Client: The target is the multiple antibiotic resistance protein MarR: MTVAHHHLSNLQASDSDSTAANSTAAHSTDHALNHVIIEFYEKLSSWEHAIVRDKGFSLSQVHTIELLGVHGAMRMKELADKIGVTTGTLTVQIDKMVEAQWVVRRPHETDRRSILVELTDKGQTLFLEHDALHLQLTTDLTAKMSCEERVVLVNLLSRMNNEF

The starting binder is a nanobody: QWQLVESGGGLVQAGGSLRLSCTASGFTNPIIAMGWYRQTAGNEREWVALITNDGTTGYADSVKGRFTISRDNAKNTVYLQMNSLKPEDTAVYYCTAVELNKKDFSLTRYWGQGTPVTVSS

Computed backbone of the complex, before any changes:
């Protein structure tokens, strides 16, 4: 829903210095970019919650499935670090996922003290279907963009991601 | 109105090969994945292979290296090439398709009628 018409737009560069005018225009563009990025994130987050709501698992569990699908079997410490939680917190989540038969724990082949977490066949199908669902959303969101616009978008978002 | 038309099953000797195919038609929403499950008497259906709309594939451990799934997007058809068949591969093979409802983002799984495969020793 469009709310405001007026006083949200930045007011202008009135300076005769073209450097100052360019700086003001860049500042207004930075505000617009910030708002668009936040709005996109909020909409994507809402969509992610919607797709898991009726499936009996959480976004954290889906994210774990995605990481294991992309990277393969992982040590508990590695997985906890990638998710950004303690190993203790991850253990609780993994216990529930083992009970649901999405993952298994198995001993590491060469480091006998390490435990790997790995997708089961059931977990692998969830990963593949979820990944395909994300691709379909991307296709739908960009359906009205030209081929050239899509290439530019990939380039620009990739450059932003590299600044983290 | 939707259809999943399967073909390619039958009887084959151990060590032999078969190619299954499945053509999807009549779906009004996107099909984001297609593949196969198989079922032996008295057991639940077991995942075999899946291919996503972008061509990413996945296989059950029991068939890796022996089975290959592929897709012909122009024909909306998926193929399962089954090599080095073993008696343990004997089952009814069901094509499956996963449809995305774009309005509520729910997924619906559809099944073909099943194609018997018998691998004799």
């Amino acid at each position: 829903m469009t709310v405001a018409h007026h006083h949200l737009s930045n007011l202008q560069a009135s300076d005769s210095d073209s450097t100052a005018a360019n700086s003001t225009a860049a500042h207004s563009t930075d505000h617009a970019l910030n708002h668009v990025i936040i709005e996109f994130y909020e909409k994507l987050s809402s969509w992610e919650h919607a797709i898991v709501r009726d499936k009996g698992f959480s976004l954290s569990q889906v994210h774990t499935i995605e990481l294991l699908g992309v990277h393969g079997a992982m040590r508990m410490k590695e997985l906890a670090d990638k998710i950004g939680v303690t190993t203790g917190t991850l253990t609780v989540q993994i216990d529930k996922m083992v009970e649901a038969q999405w993952v298994v724990r198995r001993p590491h082949e060469t480091d006998r003290r390490s435990i790997l977490v790995e997708l089961t066949d059931k977990g692998q199908t969830l990963f593949l279907e979820h990944d395909a669902l994300h691709l379909q959303l991307t296709t739908d969101l960009t359906a009205k963009m030209s081929c050239e616009e899509r290439v530019v978008l990939v380039n620009l978002l990739s450059r932003m991601n590299n600044e983290f | 109105q939707w259809q999943l038309v399967e073909s390619g099953g039958g009887l084959v000797q151990a060590g032999g090969s078969l190619r299954l195919s499945c053509t999807a038609s009549g779906f009004t929403n996107p099909i984001i994945a297609m593949g196969w499950y198989r079922q032996t008497a008295g057991n639940e259906r077991e995942w075999v292979a899946l291919i996503t709309n972008d061509g990413t594939t996945g296989y059950a451990d029991s068939v890796k290296g022996r089975f290959t799934i592929s897709r012909d997007n122009a024909k909306n058809t998926v193929y399962l090439q089954m090599n080095s068949l073993k008696p343990e591969d004997t089952a009814v093979y069901y094509c499956t398709a996963v449809e995305l409802n774009k309005k509520d983002f729910s997924l619906t799984r559809y099944w073909g009628q099943g194609t018997p495969v018998t691998v004799s020793s």

Consultant: All the structures and binding outcomes here are computed predictions, not measurements.

Client: Does predicted binding survive the binder edits Asn53Leu/Tyr59Lys intact?

Consultant: No, it weakens, so the start remains the parent sequence, the one we build on. In CDR2, Asn53 hydrogen-bonds to target Gln136, and Tyr59 grazes target Asp121. Leucine's side chain cannot make that bond, but this design has no reliable placement, and either edit could be responsible.

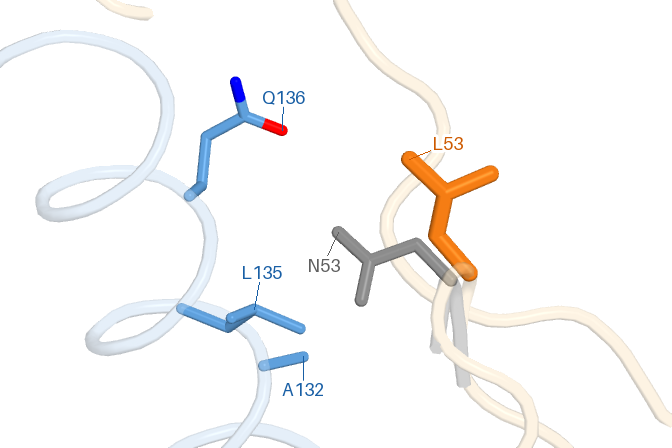
Asn53Leu is shown near target Ala132, Leu135 and Gln136, with the old side chain gray, the new one orange and target residues blue. Dashes in these pictures mark polar contacts in a single prediction; a bond that most other predictions lack is treated as absent in the text.

Client: Is Pro30Asn/Asn53Thr predicted to improve on the parent sequence?

Consultant: No, it is a large step backward. Pro30, in CDR1, rests against target Gln136, so both edits alter partners of that glutamine. Losing proline's rigidity may also loosen the loop, though the new contacts are too uncertain to read.

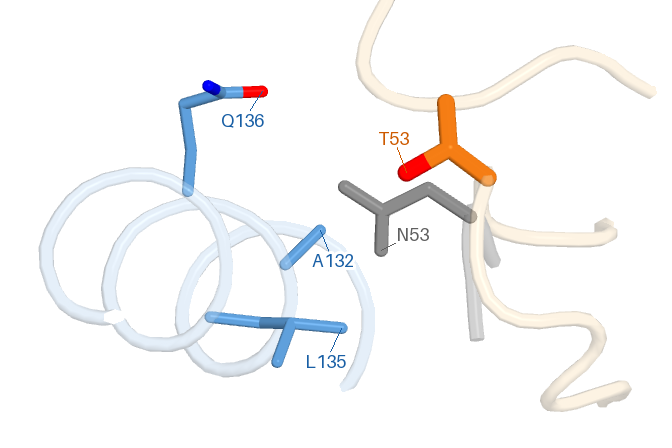
Asn53Thr is shown with target Ala132, Leu135 and Gln136.

Client: What's the binding outcome of Leu50Tyr/Thr52Phe?

Consultant: A large predicted reduction. In the parent sequence, both CDR2 residues lie against target Leu128, and Thr52 also meets target Ala132. Two aromatic rings may be too bulky so close to the helix, but there is no dependable pose to confirm that.

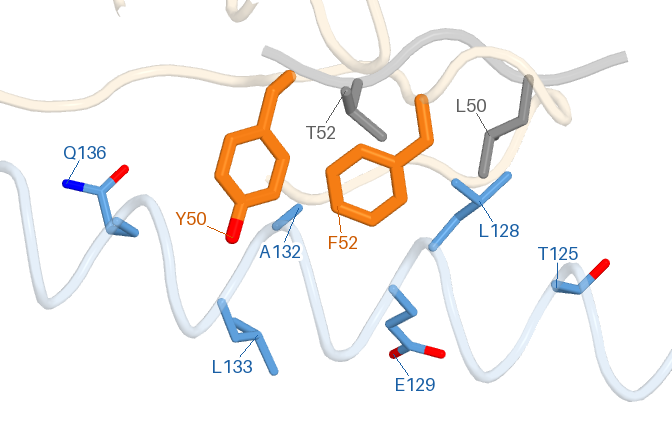
Leu50Tyr/Thr52Phe is shown with target residues including Leu128 and Ala132.

Client: With Gly58Leu/Leu107Phe, would the binder hold the target more firmly?

Consultant: No, far less firmly in the prediction. Gly58 in CDR2 only brushes target Leu128, as Leu107 in CDR3 does target Lys55 and Leu133. Light contact need not mean spare room, so crowding is plausible, although where the larger side chains settle is unclear.

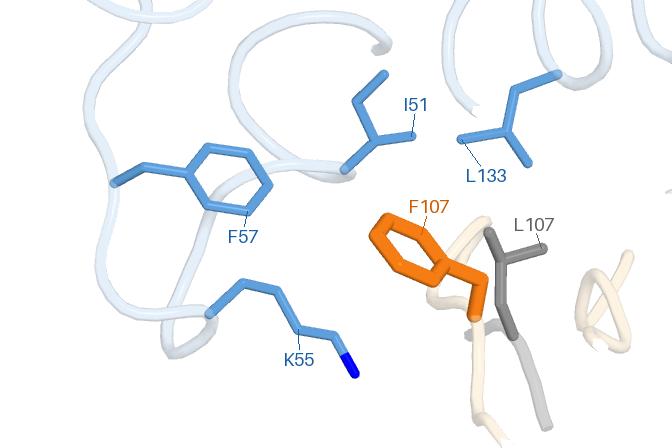
Leu107Phe is shown among target Ile51, Lys55, Phe57 and Leu133.

Client: Does Ile32Met/Gly58Tyr help or hurt?

Consultant: It hurts predicted binding badly and leaves no trustworthy pose. Ile32 in CDR1 normally nestles against target Ala132, Leu133 and Gln136. Methionine changes that shape, while tyrosine again adds bulk at binder position 58. This pair cannot separate the two effects.

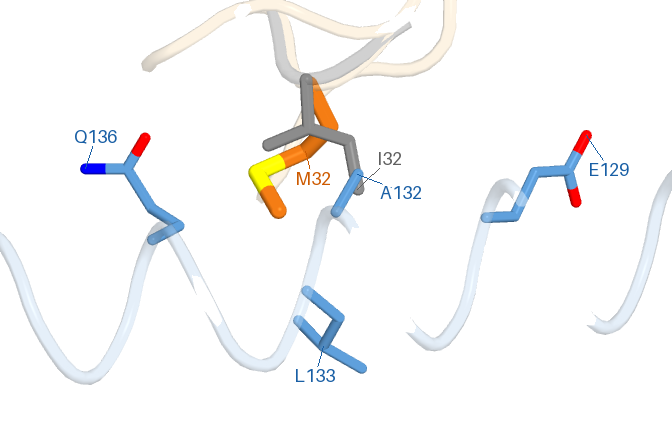
Ile32Met is laid onto the earlier design's pose beside target Glu129, Ala132, Leu133 and Gln136.

Client: With Gly58His alone, does the binder become less sticky?

Consultant: Yes, it is predicted to be much less sticky. The histidine's contacts are unresolved, but this edit isolates position 58. Glycine probably suits the spot beside target Leu128 because it takes so little space, or because of the backbone shapes it allows.

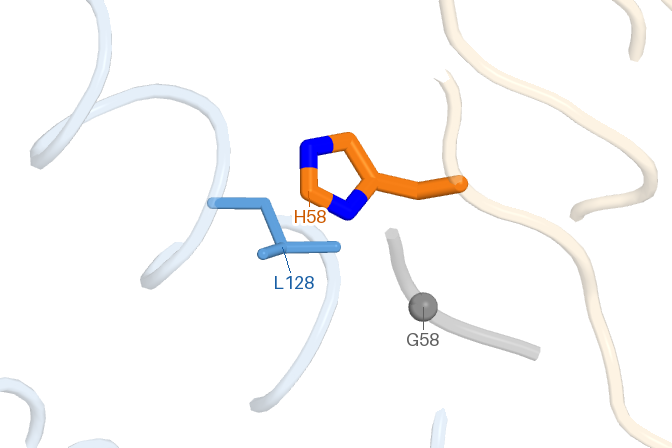
Gly58His is shown next to target Leu128.

Client: Does binding hold up under Asp54Ser/Gly58Ala?

Consultant: No, it is expected to weaken. Asp54 in CDR2 touches target Leu135 and sits near the like charge of target Asp131. Serine should ease that repulsion, so even alanine may be unwelcome at binder position 58. With paired edits and an uncertain pose, that remains an inference.

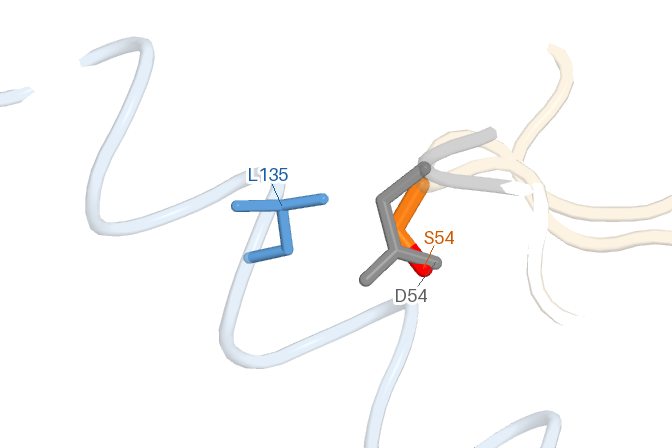
Asp54Ser is shown next to target Leu135.

Client: Would Pro30Tyr/Lys102His be an improvement on the parent sequence?

Consultant: No, it is a major predicted setback, and we still build on the start. Lys102 in CDR3 forms a salt bridge with target Asp140, which mostly neutral histidine would struggle to keep. Tyrosine also replaces the compact proline against target Gln136. Neither new residue can be placed reliably.

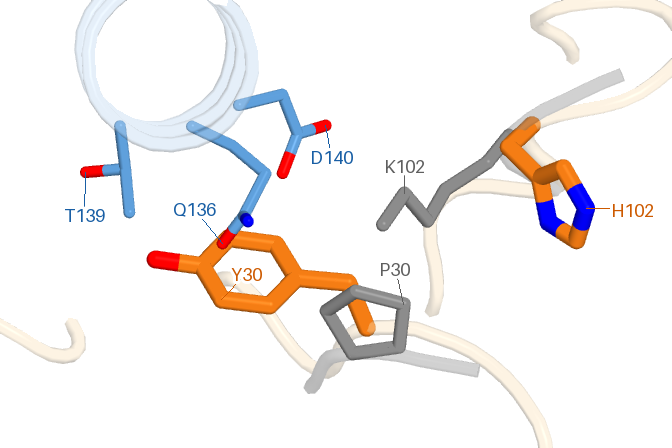
Pro30Tyr/Lys102His is laid onto the earlier design's pose near target Gln136, Thr139 and Asp140.

Client: What happens to binding with Thr56Arg/Thr57Ala?

Consultant: It improves greatly in the prediction, and this design becomes the parent sequence. Both CDR2 threonines only skim target Leu128. Arg56 now lies against that leucine and forms a salt bridge with target Asp131, while Ala57 stays peripheral. Arginine's long chain and positive tip seem to suit a hydrophobic residue beside an acid, although neither edit is tested alone.

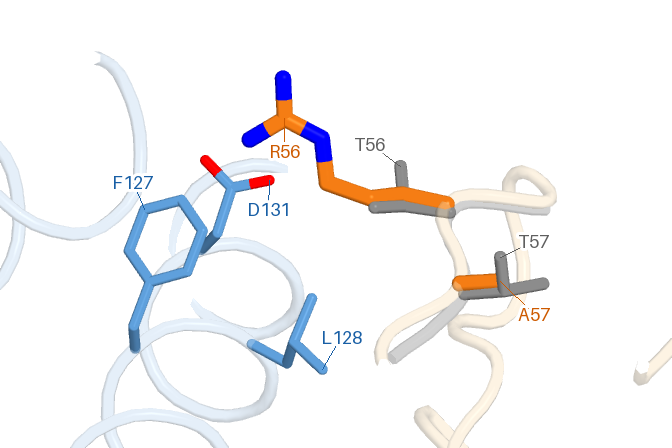
Thr56Arg/Thr57Ala is shown with target Phe127, Leu128 and Asp131.

Client: Would Ile32Trp/Arg109Glu give a firmer hold?

Consultant: No, the modelled hold is far weaker, with no settled pose. Arg109 in CDR3 pairs with target Glu129, so glutamate would turn attraction into repulsion. Tryptophan may also overfill Ile32's place against target Ala132, Leu133 and Gln136.

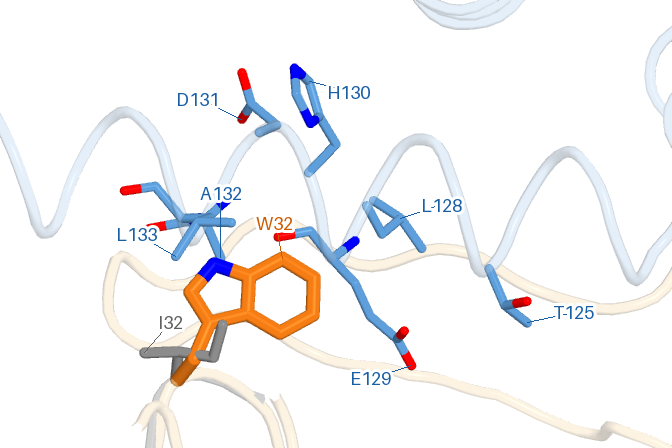
Ile32Trp is laid onto the earlier design's pose near target residues including Glu129, Ala132 and Leu133.

Client: Is Lys102Arg a help or a hindrance?

Consultant: Neither, as predicted binding is about the same. Arginine keeps the salt bridge to target Asp140, suggesting that positive charge matters more here than which residue supplies it. The parent sequence retains lysine.

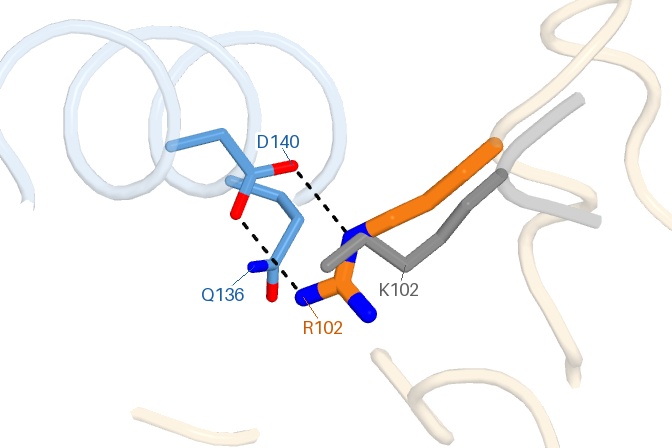
Lys102Arg is shown with target Gln136 and Asp140.

Client: Does Leu100Val make the binder less sticky?

Consultant: No, it is predicted to be stickier, and the edit is carried forward. In CDR3, Leu100 meets target Leu133 and Gln136, whereas valine keeps just Leu133. Binder Phe105 shifts from target Ile51 onto Leu133 and Leu137, so the shorter side chain may let the loop seat better. The gain comes even though binder Asn53 loses its hydrogen bond to target Gln136, and binder Arg56 its packing against target Leu128.

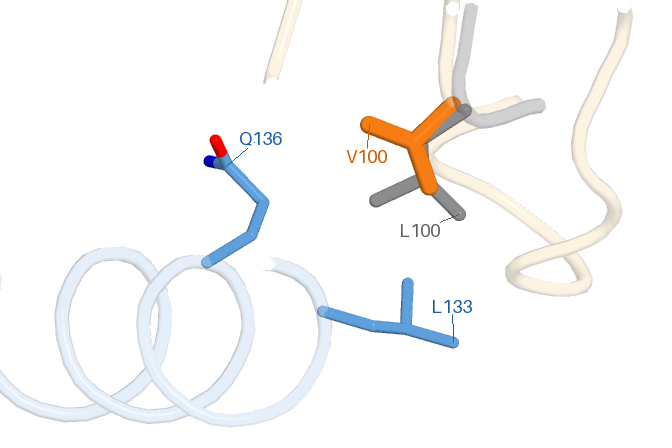
Leu100Val is shown with target Leu133 and Gln136.

Client: Does binding come through Pro30Ser/Val100Leu intact?

Consultant: No, computed binding weakens, so neither edit stays. Serine only grazes target Gln136, where proline sits snugly. The restored leucine regains that glutamine, but binder Phe105 leaves target Leu133 and Leu137 for Ile51. That reversal fits a preference for valine, though serine may share the blame.

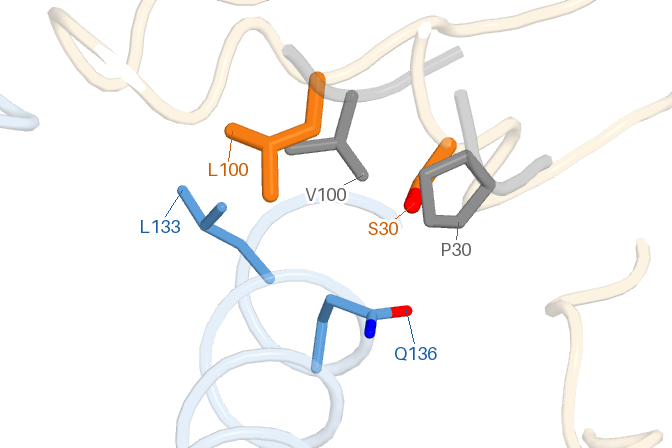
Pro30Ser/Val100Leu is shown with target Leu133 and Gln136.

Client: Is Asp54Gly/Phe105Tyr predicted to beat the parent sequence?

Consultant: Yes, it is an improvement, and both edits are kept. Tyr105 preserves the ring's contacts with target Trp47, Leu133, Gln136 and Leu137, and adds a hydrogen bond to target Asp140. Gly54 gives up most contact with target Leu135 but removes an acid from beside an acidic surface. Either edit could contribute.

Elsewhere, binder Arg56 settles against target Phe127 and Leu128, and the binder's own framework Trp47 gains contact with that leucine. Binder Leu50 loses a contact with target Glu129.

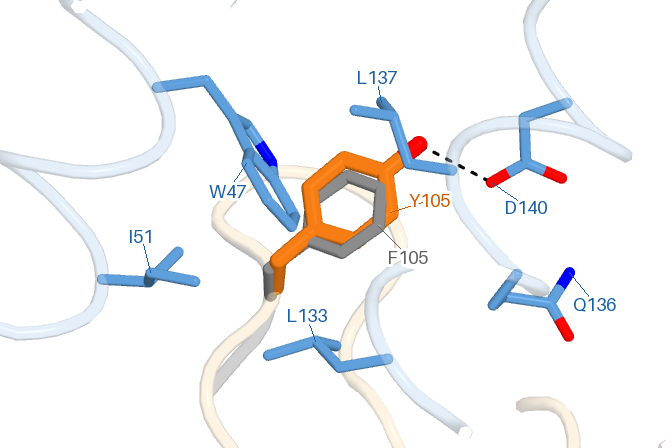
Phe105Tyr is shown among target Trp47, Ile51, Leu133, Gln136, Leu137 and Asp140.

Client: What does Pro30His/Asn53Thr do to binding?

Consultant: No meaningful shift is predicted, and the parent sequence stands. Histidine takes over proline's contact with target Gln136. By now Asn53 only brushes target Ala132, Leu135 and Gln136, which may be why threonine's lack of a lasting contact costs little.

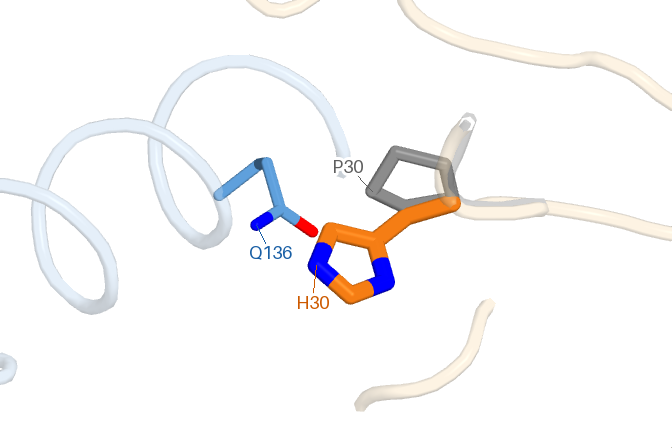
Pro30His is shown next to target Gln136.

Client: Would the binder grip more firmly with Ile32Met/Arg109Lys?

Consultant: No, about as firmly as before in the prediction, so neither edit is adopted. Methionine keeps target Ala132 and Leu133 while trading Gln136 for Glu129, and lysine preserves the salt bridge to Glu129. Binder Leu107 also gains contact with target Leu133. This tolerance points toward tyrosine as the trouble in Ile32Met/Gly58Tyr, although the parent sequence differs.

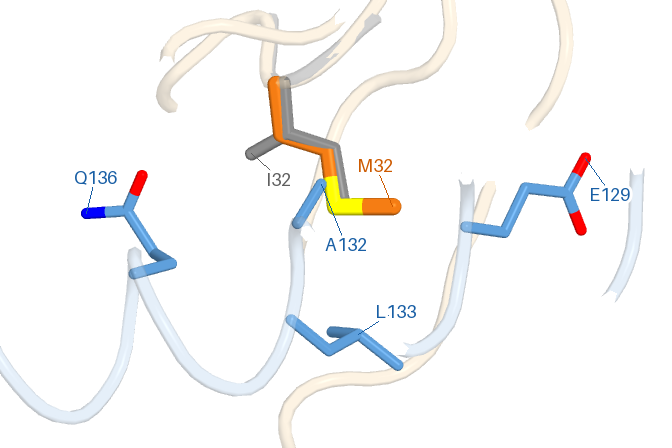
Ile32Met is shown with target Glu129, Ala132, Leu133 and Gln136.

Client: Which design ranks highest overall?

Consultant: The one carrying Asp54Gly/Thr56Arg/Thr57Ala/Leu100Val/Phe105Tyr, which has a confidently modelled interface and is predicted to bind far better than the start: QWQLVESGGGLVQAGGSLRLSCTASGFTNPIIAMGWYRQTAGNEREWVALITNGGRAGYADSVKGRFTISRDNAKNTVYLQMNSLKPEDTAVYYCTAVEVNKKDYSLTRYWGQGTPVTVSS

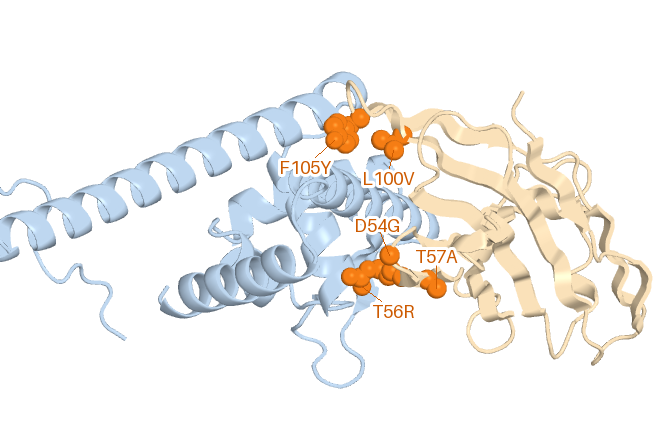
The whole final complex is shown with the target pale blue, the binder pale orange and side chains that differ from the start as orange spheres.

Client: So what does this target want from a binder?

Consultant: The predictions favor covering the helical surface around target Leu128, Ala132, Leu133 and Gln136 while pairing the nearby acids with positive charges. That means binder Arg56 for target Asp131, and lysine or arginine at binder positions 102 and 109 for target Asp140 and Glu129, respectively.

For packing, they favor a binder with Trp47, Leu50 and Thr52 around target Leu128, isoleucine or methionine at 32, valine over leucine at 100, and an aromatic ring at 105, where tyrosine can also bond to target Asp140. Proline or histidine at binder position 30 maintains contact with target Gln136.

They disfavor replacing binder Gly58, since every design that does so fares worse. On the less direct evidence of paired edits, they also argue against aromatic rings at binder positions 50 and 52, tryptophan at 32, and giving up the positive charge at 102 or 109.